# Mutations in a minibinder against an archaeal thioredoxin-like fold protein

The target is a thioredoxin-like fold domain-containing protein from Archaea.

Target sequence, possibly one domain of the protein: MKIEVLVIGCAKCKRLERNIEQALQELGMEEEIERIEDIEEIKKRGTMRVPILYINGEMKAVGMVPSVEDIKAMLTSASG

Starting binder sequence: SRERRDLRRLRRAEREVKRLFRRVKLPAYRKRAEFYVEGMEEGMRELRGAGLSRRVVARRLKDDAEDLVVDLKEILEEEAAALN

Predicted starting complex, target first:
Amino acid sequence: MKIEVLVIGCAKCKRLERNIEQALQELGMEEEIERIEDIEEIKKRGTMRVPILYINGEMKAVGMVPSVEDIKAMLTSASG
Amino acid sequence: SRERRDLRRLRRAEREVKRLFRRVKLPAYRKRAEFYVEGMEEGMRELRGAGLSRRVVARRLKDDAEDLVVDLKEILEEEAAALN
Repeated sequence: MKIEVLVIGCAKCKRLERNIEQALQELGMEEEIERIEDIEEIKKRGTMRVPILYINGEMKAVGMVPSVEDIKAMLTSASG
Repeated sequence: SRERRDLRRLRRAEREVKRLFRRVKLPAYRKRAEFYVEGMEEGMRELRGAGLSRRVVARRLKDDAEDLVVDLKEILEEEAAALN
């Protein structure tokens, strides 16, 4: 499983990272989060909206912070 | 009403965003501030077009604008530290 976040240290970005970490902890999963933090690289994805969450290359959230429960559901689905 | 309160807070946050943005001077910090503002504007346009109820839109716009105020204050703090 590949978890990738596009973040630049904004308030929403920090909340997303916390929620992912909590979701992983609650599921007992040890997954690494790959962070892309460069503005120019994020712009290459065609948007200025952050944070962005990808799981296995699929965009799960853009410019918003899913709840811990929503993220747990995403992680469970990707594990199957 | 809650919607009316959210809209008032949104307008206040938008004014504060303009005020804070004008204070960012150093090029690297200004580039980051511009990216945040452009991203928020893009997101606000999408929220307004998403078919959500007016109350939900007002709440989300207010939250996004207030988050941006926090972000710009943080940029200004980092800039001030860099100038010292």

All structures, and all judgments of whether a mutation helps, harms or preserves binding, are computed rather than measured.

Trial 1. The binder mutations F35→I + D64→Q give a large predicted loss. In the starting design, F35 on helix 2 nestles among target I8, I39, I42, K43, M48 and V50, while D64 on helix 3 forms a salt bridge with target K12. The variant cannot be placed reliably on the target. Isoleucine may underfill this mostly hydrophobic site, and glutamine lacks the charge, but the two effects cannot be separated. The starting design remains the parent sequence.

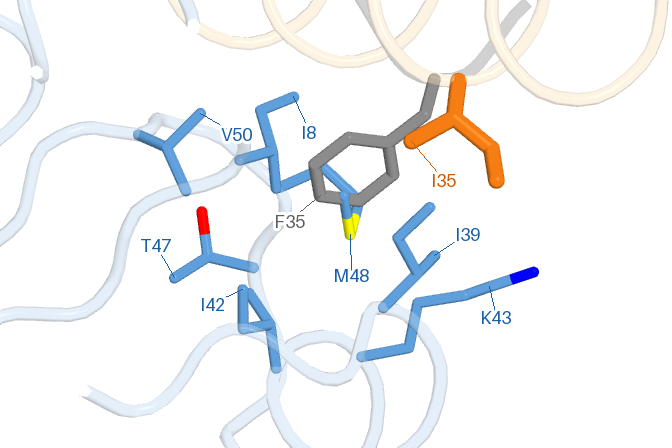
F35→I among target I8, I39, I42, K43, M48 and V50, with the old side chain in gray, the new one in orange and target residues in blue. Here and below, any dashes link polar atoms that lie close in one sampled model; the text counts only contacts that most of the models share.

Trial 2. With K31→Y, the design is more likely to bind, by the model. The lysine on helix 2 forms a salt bridge with target E40, whereas tyrosine rests against target I39 and hydrogen-bonds to target E40 and K43. Binder Y36 loses its hydrogen bond to the backbone of target I8. A ring that combines nonpolar contact with a polar tip appears to outweigh both lost interactions. The variant becomes the parent sequence.

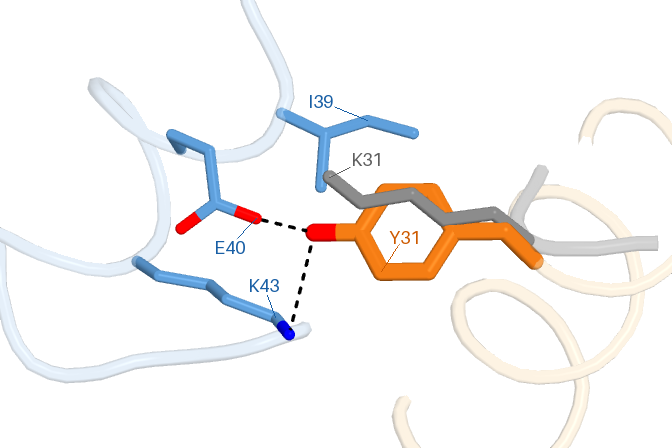
K31→Y beside target I39, E40 and K43.

Trial 3. F35→L + D71→P produces a large predicted loss and is discarded. The mutations remove the ring from the target's hydrophobic site and replace an aspartate that touches target C10 and hydrogen-bonds to the backbone of target A11. No dependable model of the complex results. Leucine may fit the site poorly, and proline may distort helix 3 as well as forfeit the hydrogen bond. Either could account for the outcome.

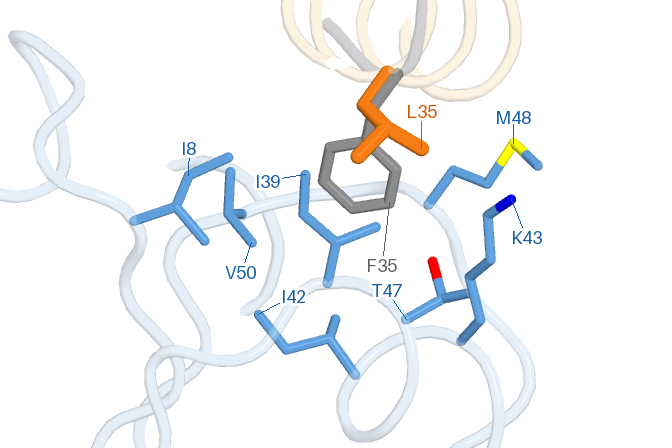
F35→L, with the variant overlaid on the pose of the parent sequence, among target I8, I39, I42, K43, M48 and V50.

Trial 4. E38→M + M44→V yields a predicted gain, and both helix 2 mutations enter the parent sequence. Position 38 lies against target M48 before and after, and position 44 has no persistent target contact in either form. Binder E42 adds packing against target T47, while binder Y31 loses its hydrogen bond to target K43. Methionine is plausibly a better neighbor than glutamate for the nonpolar target M48, but an effect of V44 within the binder cannot be excluded.

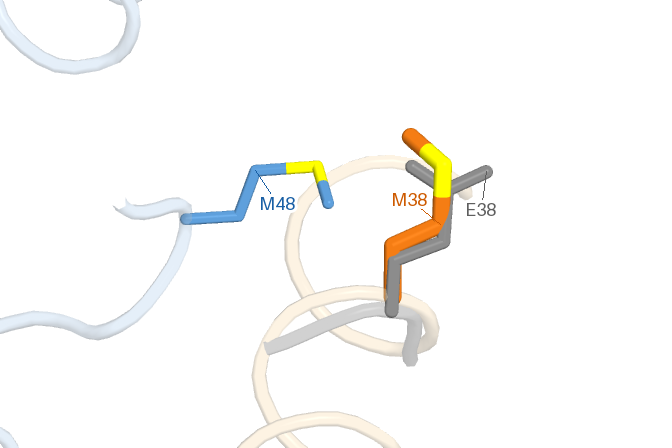
E38→M next to target M48.

Trial 5. E46→D leaves predicted binding about the same. Glutamate at this helix 2 position both lies along target R49 and forms a salt bridge with it. The shorter aspartate keeps only the bridge, and binder R32 loses contact with target I39. The extra packing of glutamate thus seems to add little. The parent sequence keeps E46.

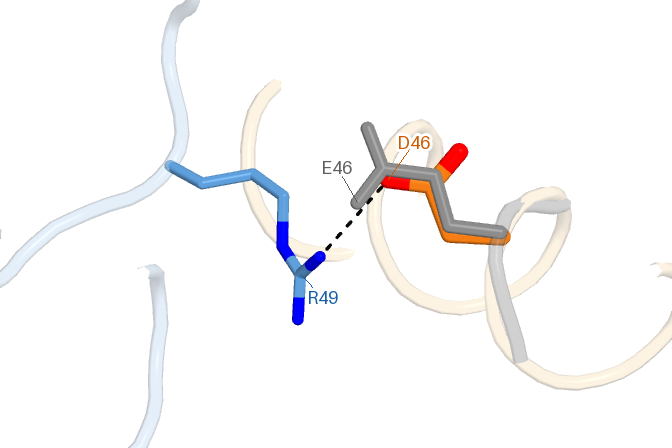
E46→D next to target R49.

Trial 6. E42→Q + E46→D makes binding less likely, by the model, and is not retained. E42 on helix 2 contacts target T47 and R49 and hydrogen-bonds to target T47 and the backbone of target M48. Glutamine keeps only the contact with target R49, to which D46 still forms a salt bridge, and binder Y31 regains its hydrogen bond to target K43. Since E46→D alone is neutral, the loss probably stems from the missing hydrogen bonds at position 42.

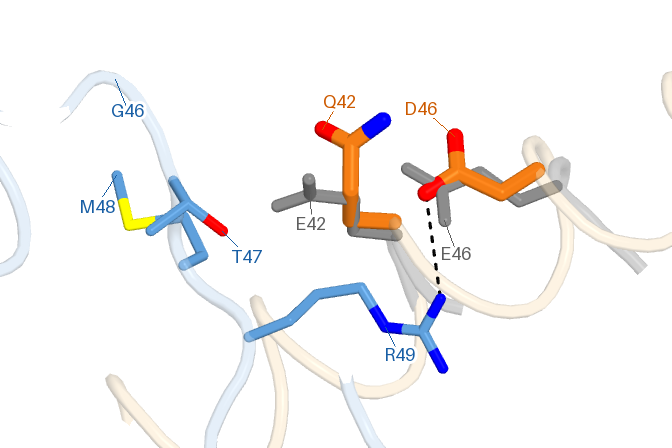
E42→Q + E46→D beside target G46, T47, M48 and R49.

Trial 7. A large predicted loss follows R60→D, so the parent sequence stands. R60 on helix 3 only grazes target M64, yet the variant has no reliable bound arrangement. So slight a contact does not explain the result. The charge reversal may disturb interactions within the binder.

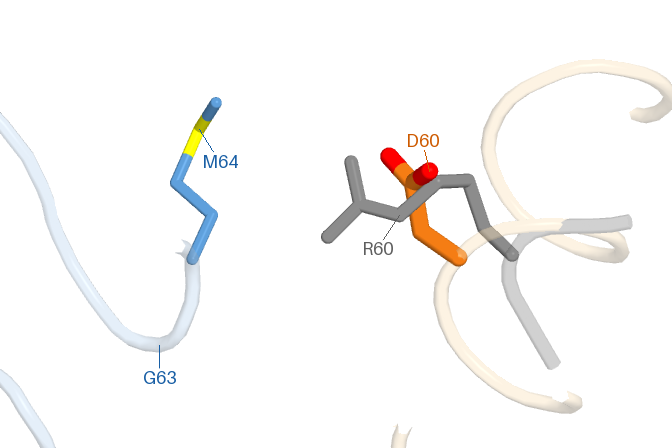
R60→D near target G63 and M64.

Trial 8. The reversion Y31→K brings a predicted loss. Lysine restores the salt bridge with target E40 in place of a hydrogen bond, but gives up the contact with target I39. New packing between binder D67 and target K12 does not compensate. Together with trial 2, this suggests that the ring is worth more here than the charge, and Y31 stays.

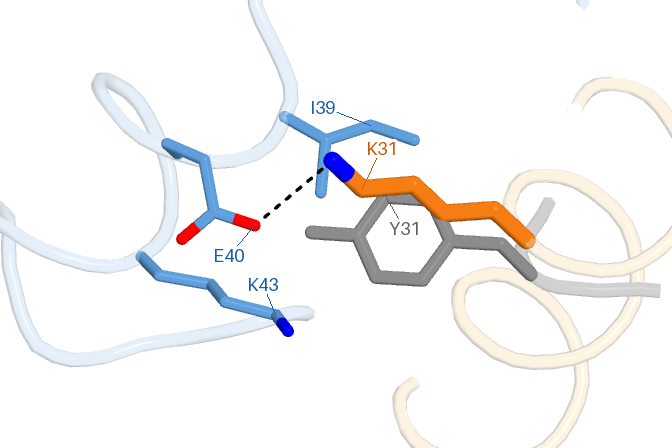
Y31→K beside target I39, E40 and K43.

Trial 9. After E74→Q, the design is about as likely to bind as before, by the model. The salt bridge from this helix 3 glutamate to target K14 disappears, and glutamine finds no lasting partner on the target. The bridge appears dispensable, perhaps because water competes for both charges. The mutation is not carried forward.

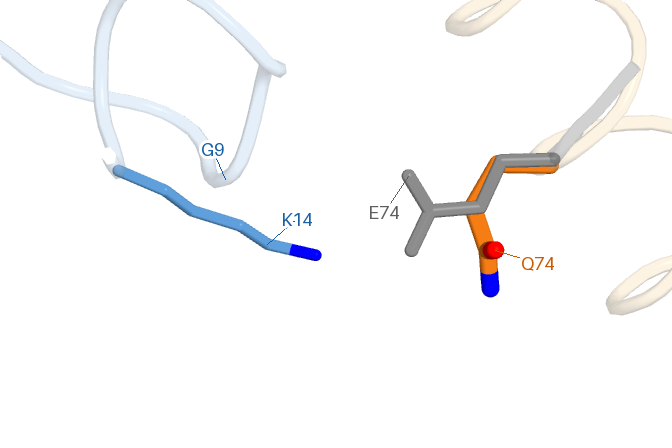
E74→Q near target G9 and K14.

Trial 10. Y31→M causes a large predicted loss and is dropped. Where tyrosine covers target I39 and hydrogen-bonds to target E40, methionine merely brushes the latter. A salt bridge that binder D67 makes with target K12 in the parent sequence is also lost. A flexible nonpolar chain seems unable to replace the flat ring and its hydroxyl.

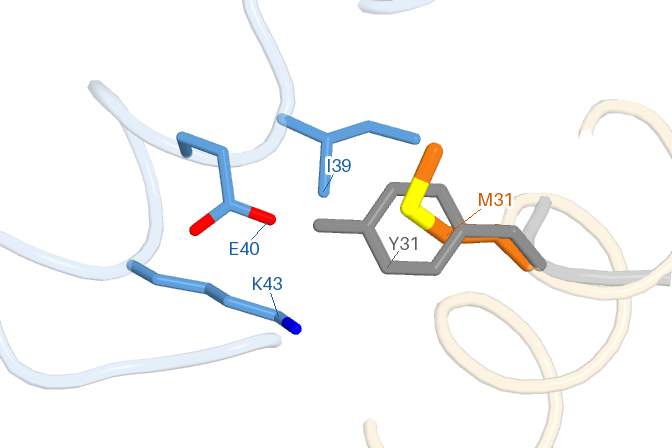
Y31→M with target I39, E40 and K43.

Trial 11. By the model, G39→W leaves the design far less likely to bind. Binder G39 on helix 2 makes only glancing contact with target M48 and R49, and with tryptophan there the complex cannot be modelled with confidence. The helix probably passes too close to this target loop to admit a bulky side chain. The parent sequence keeps glycine.

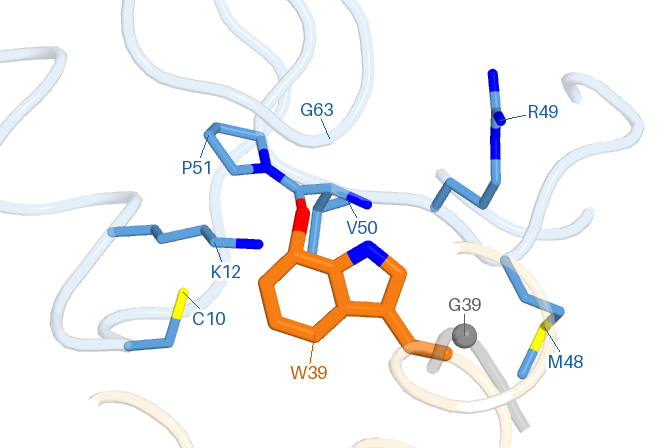
G39→W amid target C10, K12, M48, R49, V50 and P51.

Trial 12. For Y31→L, the predicted loss is large, and tyrosine is retained. Leucine scarcely reaches target I39 and cannot make the side-chain hydrogen bond to target E40. The bridge from binder D67 to target K12 again disappears. With lysine, methionine and leucine all below tyrosine, neither charge nor hydrophobicity alone appears to match an aromatic ring with a polar tip.

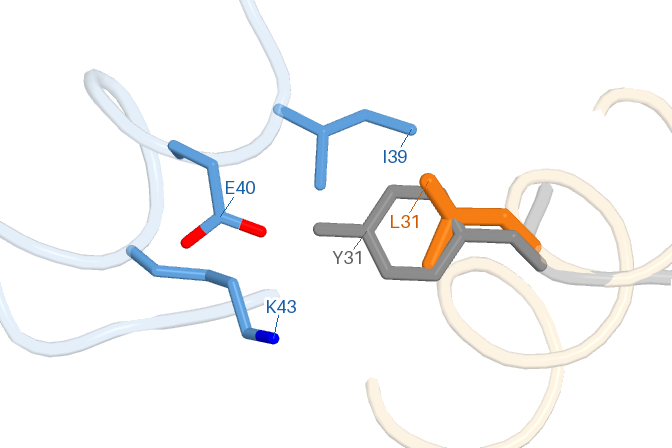
Y31→L with target I39, E40 and K43.

Trial 13. D71→V results in a large predicted loss and is set aside. Valine keeps neither the aspartate's contact with target C10 nor its hydrogen bond to the backbone of target A11. Binder Y36 gains contact with target V50, but binder R32 and E46 lose their packing against target I39 and R49, respectively, and binder D67 loses its bridge to target R15. These scattered changes suggest that the aspartate's hold on the target backbone helps seat the whole binder.

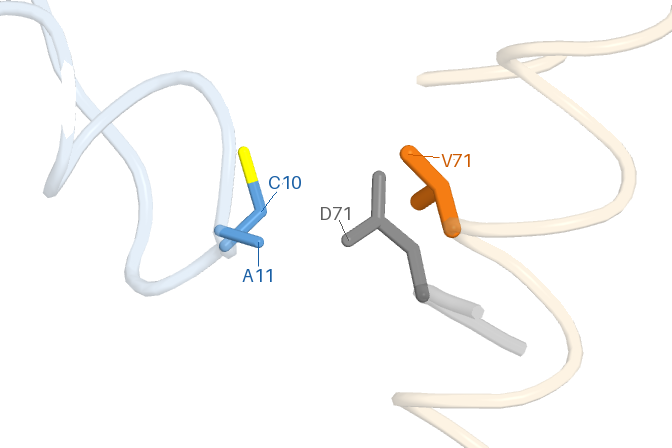
D71→V beside target C10 and A11.

Trial 14. With E74→R, the model finds binding less likely, and the parent sequence is unchanged. Arginine hydrogen-bonds to the backbone of target G9 but brings a positive charge close to target K14, the glutamate's former partner. Since neutral glutamine is tolerated in trial 9, repulsion is a likelier cause than the missing salt bridge. Added packing of binder D67 against target K12 does not offset the loss.

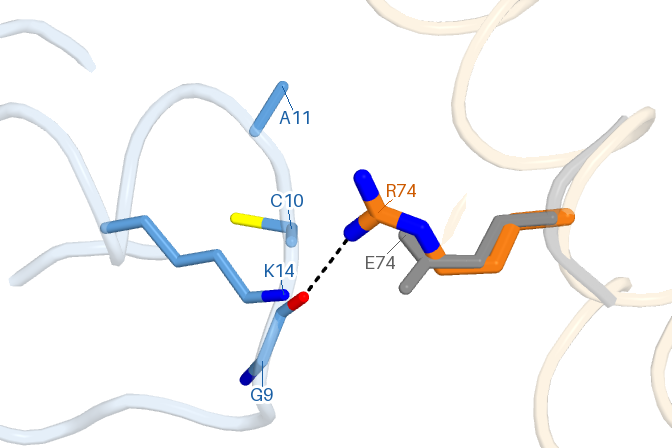
E74→R near target G9, C10, A11 and K14.

Trial 15. R32→E makes the design far less likely to bind, by the model, and is not kept. R32 on helix 2 leans on target I39, whereas the variant finds no trustworthy placement. That contact vanishes at no evident cost in trial 5, so it is unlikely to be the whole explanation. A negative charge may be unfavorable near the acidic residues flanking target I39.

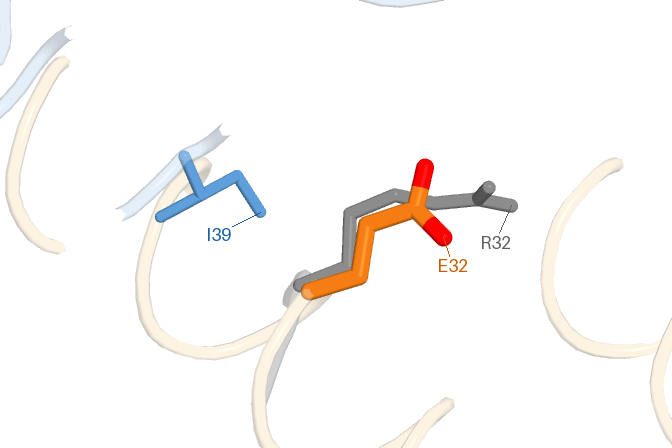
R32→E next to target I39.

Trial 16. Y36→L gives a predicted gain and joins the parent sequence. Tyrosine at this helix 2 position contacts target I8 and C10, while leucine contacts only target I8, so the contacts alone do not explain the gain. The tyrosine loses its hydrogen bond to the target backbone in trial 2, and leucine may fit this nonpolar spot without burying an unpaired hydroxyl.

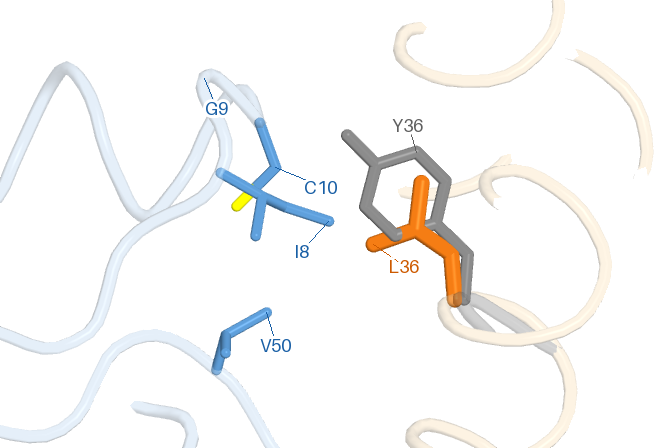
Y36→L among target I8, G9, C10 and V50.

Trial 17. D64→Y leads to a large predicted loss, and aspartate stays. The salt bridge with target K12 gives way to faint contacts with target K12 and G63, although binder D67 now packs against that lysine. The missing charge, the added bulk or both may be responsible.

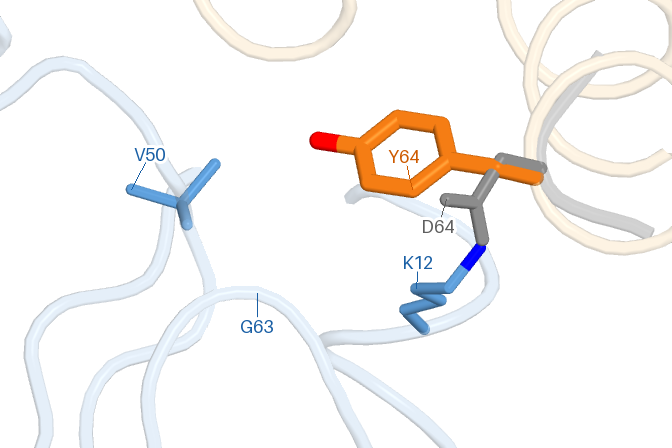
D64→Y near target K12, V50 and G63.

Trial 18. The L36→V variant is far less likely to bind, by the model. Leucine sits against target I8, which the shorter valine hardly reaches, and β-branched residues are also less suited to helices. Tyrosine and leucine both reach this residue and both fare better than valine, suggesting that side-chain length matters here. L36 is retained.

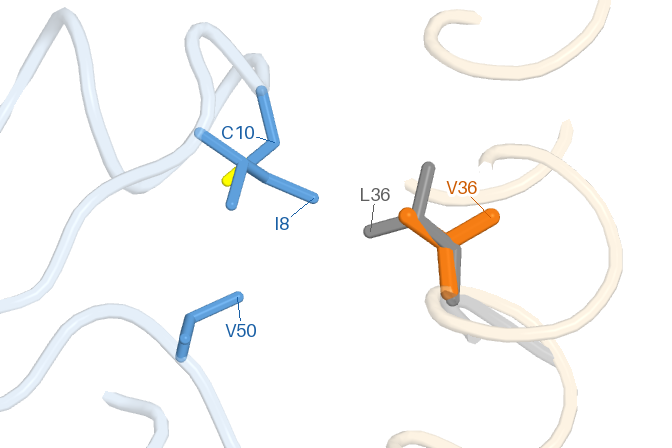
L36→V among target I8, C10 and V50.

Trial 19. E77→R has no appreciable effect on predicted binding and is not adopted. Neither residue at this helix 3 position keeps a stable contact with the target. Binder E74 loses its salt bridge with target K14, which supports the inference from trial 9 that this bridge contributes little.

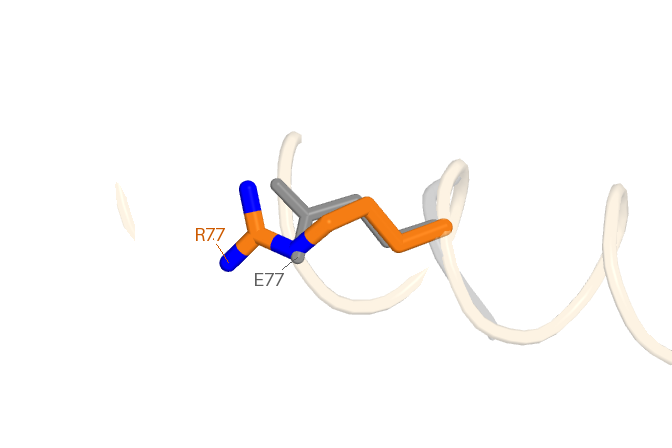
E77→R, with no target residue close enough to be drawn.

The best design is the parent sequence established in trial 16, which carries K31→Y + Y36→L + E38→M + M44→V. By the model, it is far more likely to bind than the starting design, and its interface is predicted with confidence.

Final binder sequence: SRERRDLRRLRRAEREVKRLFRRVKLPAYRYRAEFLVMGMEEGVRELRGAGLSRRVVARRLKDDAEDLVVDLKEILEEEAAALN

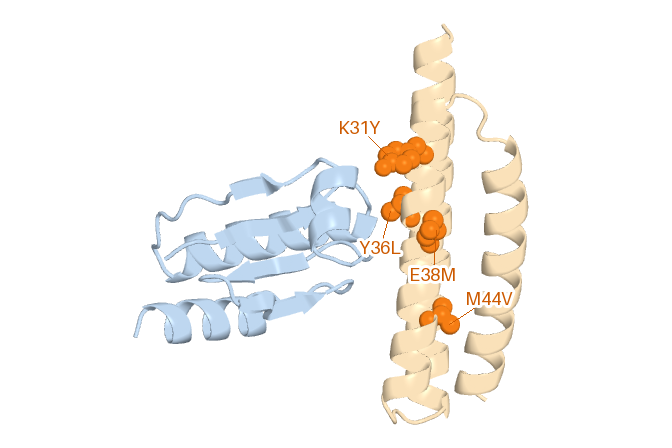
The final complex, with the target in pale blue, the binder in pale orange and the side chains that differ from the start as orange spheres.

The predictions favor a binder whose helix 2 covers the target's nonpolar surface with well-fitted side chains. F35 fills the site lined by target I8, I39, I42, M48 and V50, although its unfavorable replacements are tested only alongside other mutations. Position 31 does best with tyrosine, which engages both target I39 and E40, and position 36 with leucine against target I8. Methionine at position 38 appears to suit target M48, but shares its predicted gain with V44.

Around this surface, the predictions favor acidic side chains that meet target backbone groups and positive charges. Binder D71 hydrogen-bonds to the backbone of target A11, binder E42 to target T47 and the backbone of target M48, and binder D64 pairs with target K12. Either acid serves at position 46, opposite target R49. Binder D67 bridges target K12 and R15 but is untested, while position 74 tolerates glutamine and position 77 tolerates arginine.

The binder changes to avoid, by the model, are lysine, methionine or leucine at position 31, valine at 36 or 71, a bulky ring at 39 or 64, and probably glutamine at 42. Charge reversal is also disfavored at positions 32, 60 and 74, even though the existing contacts there seem minor.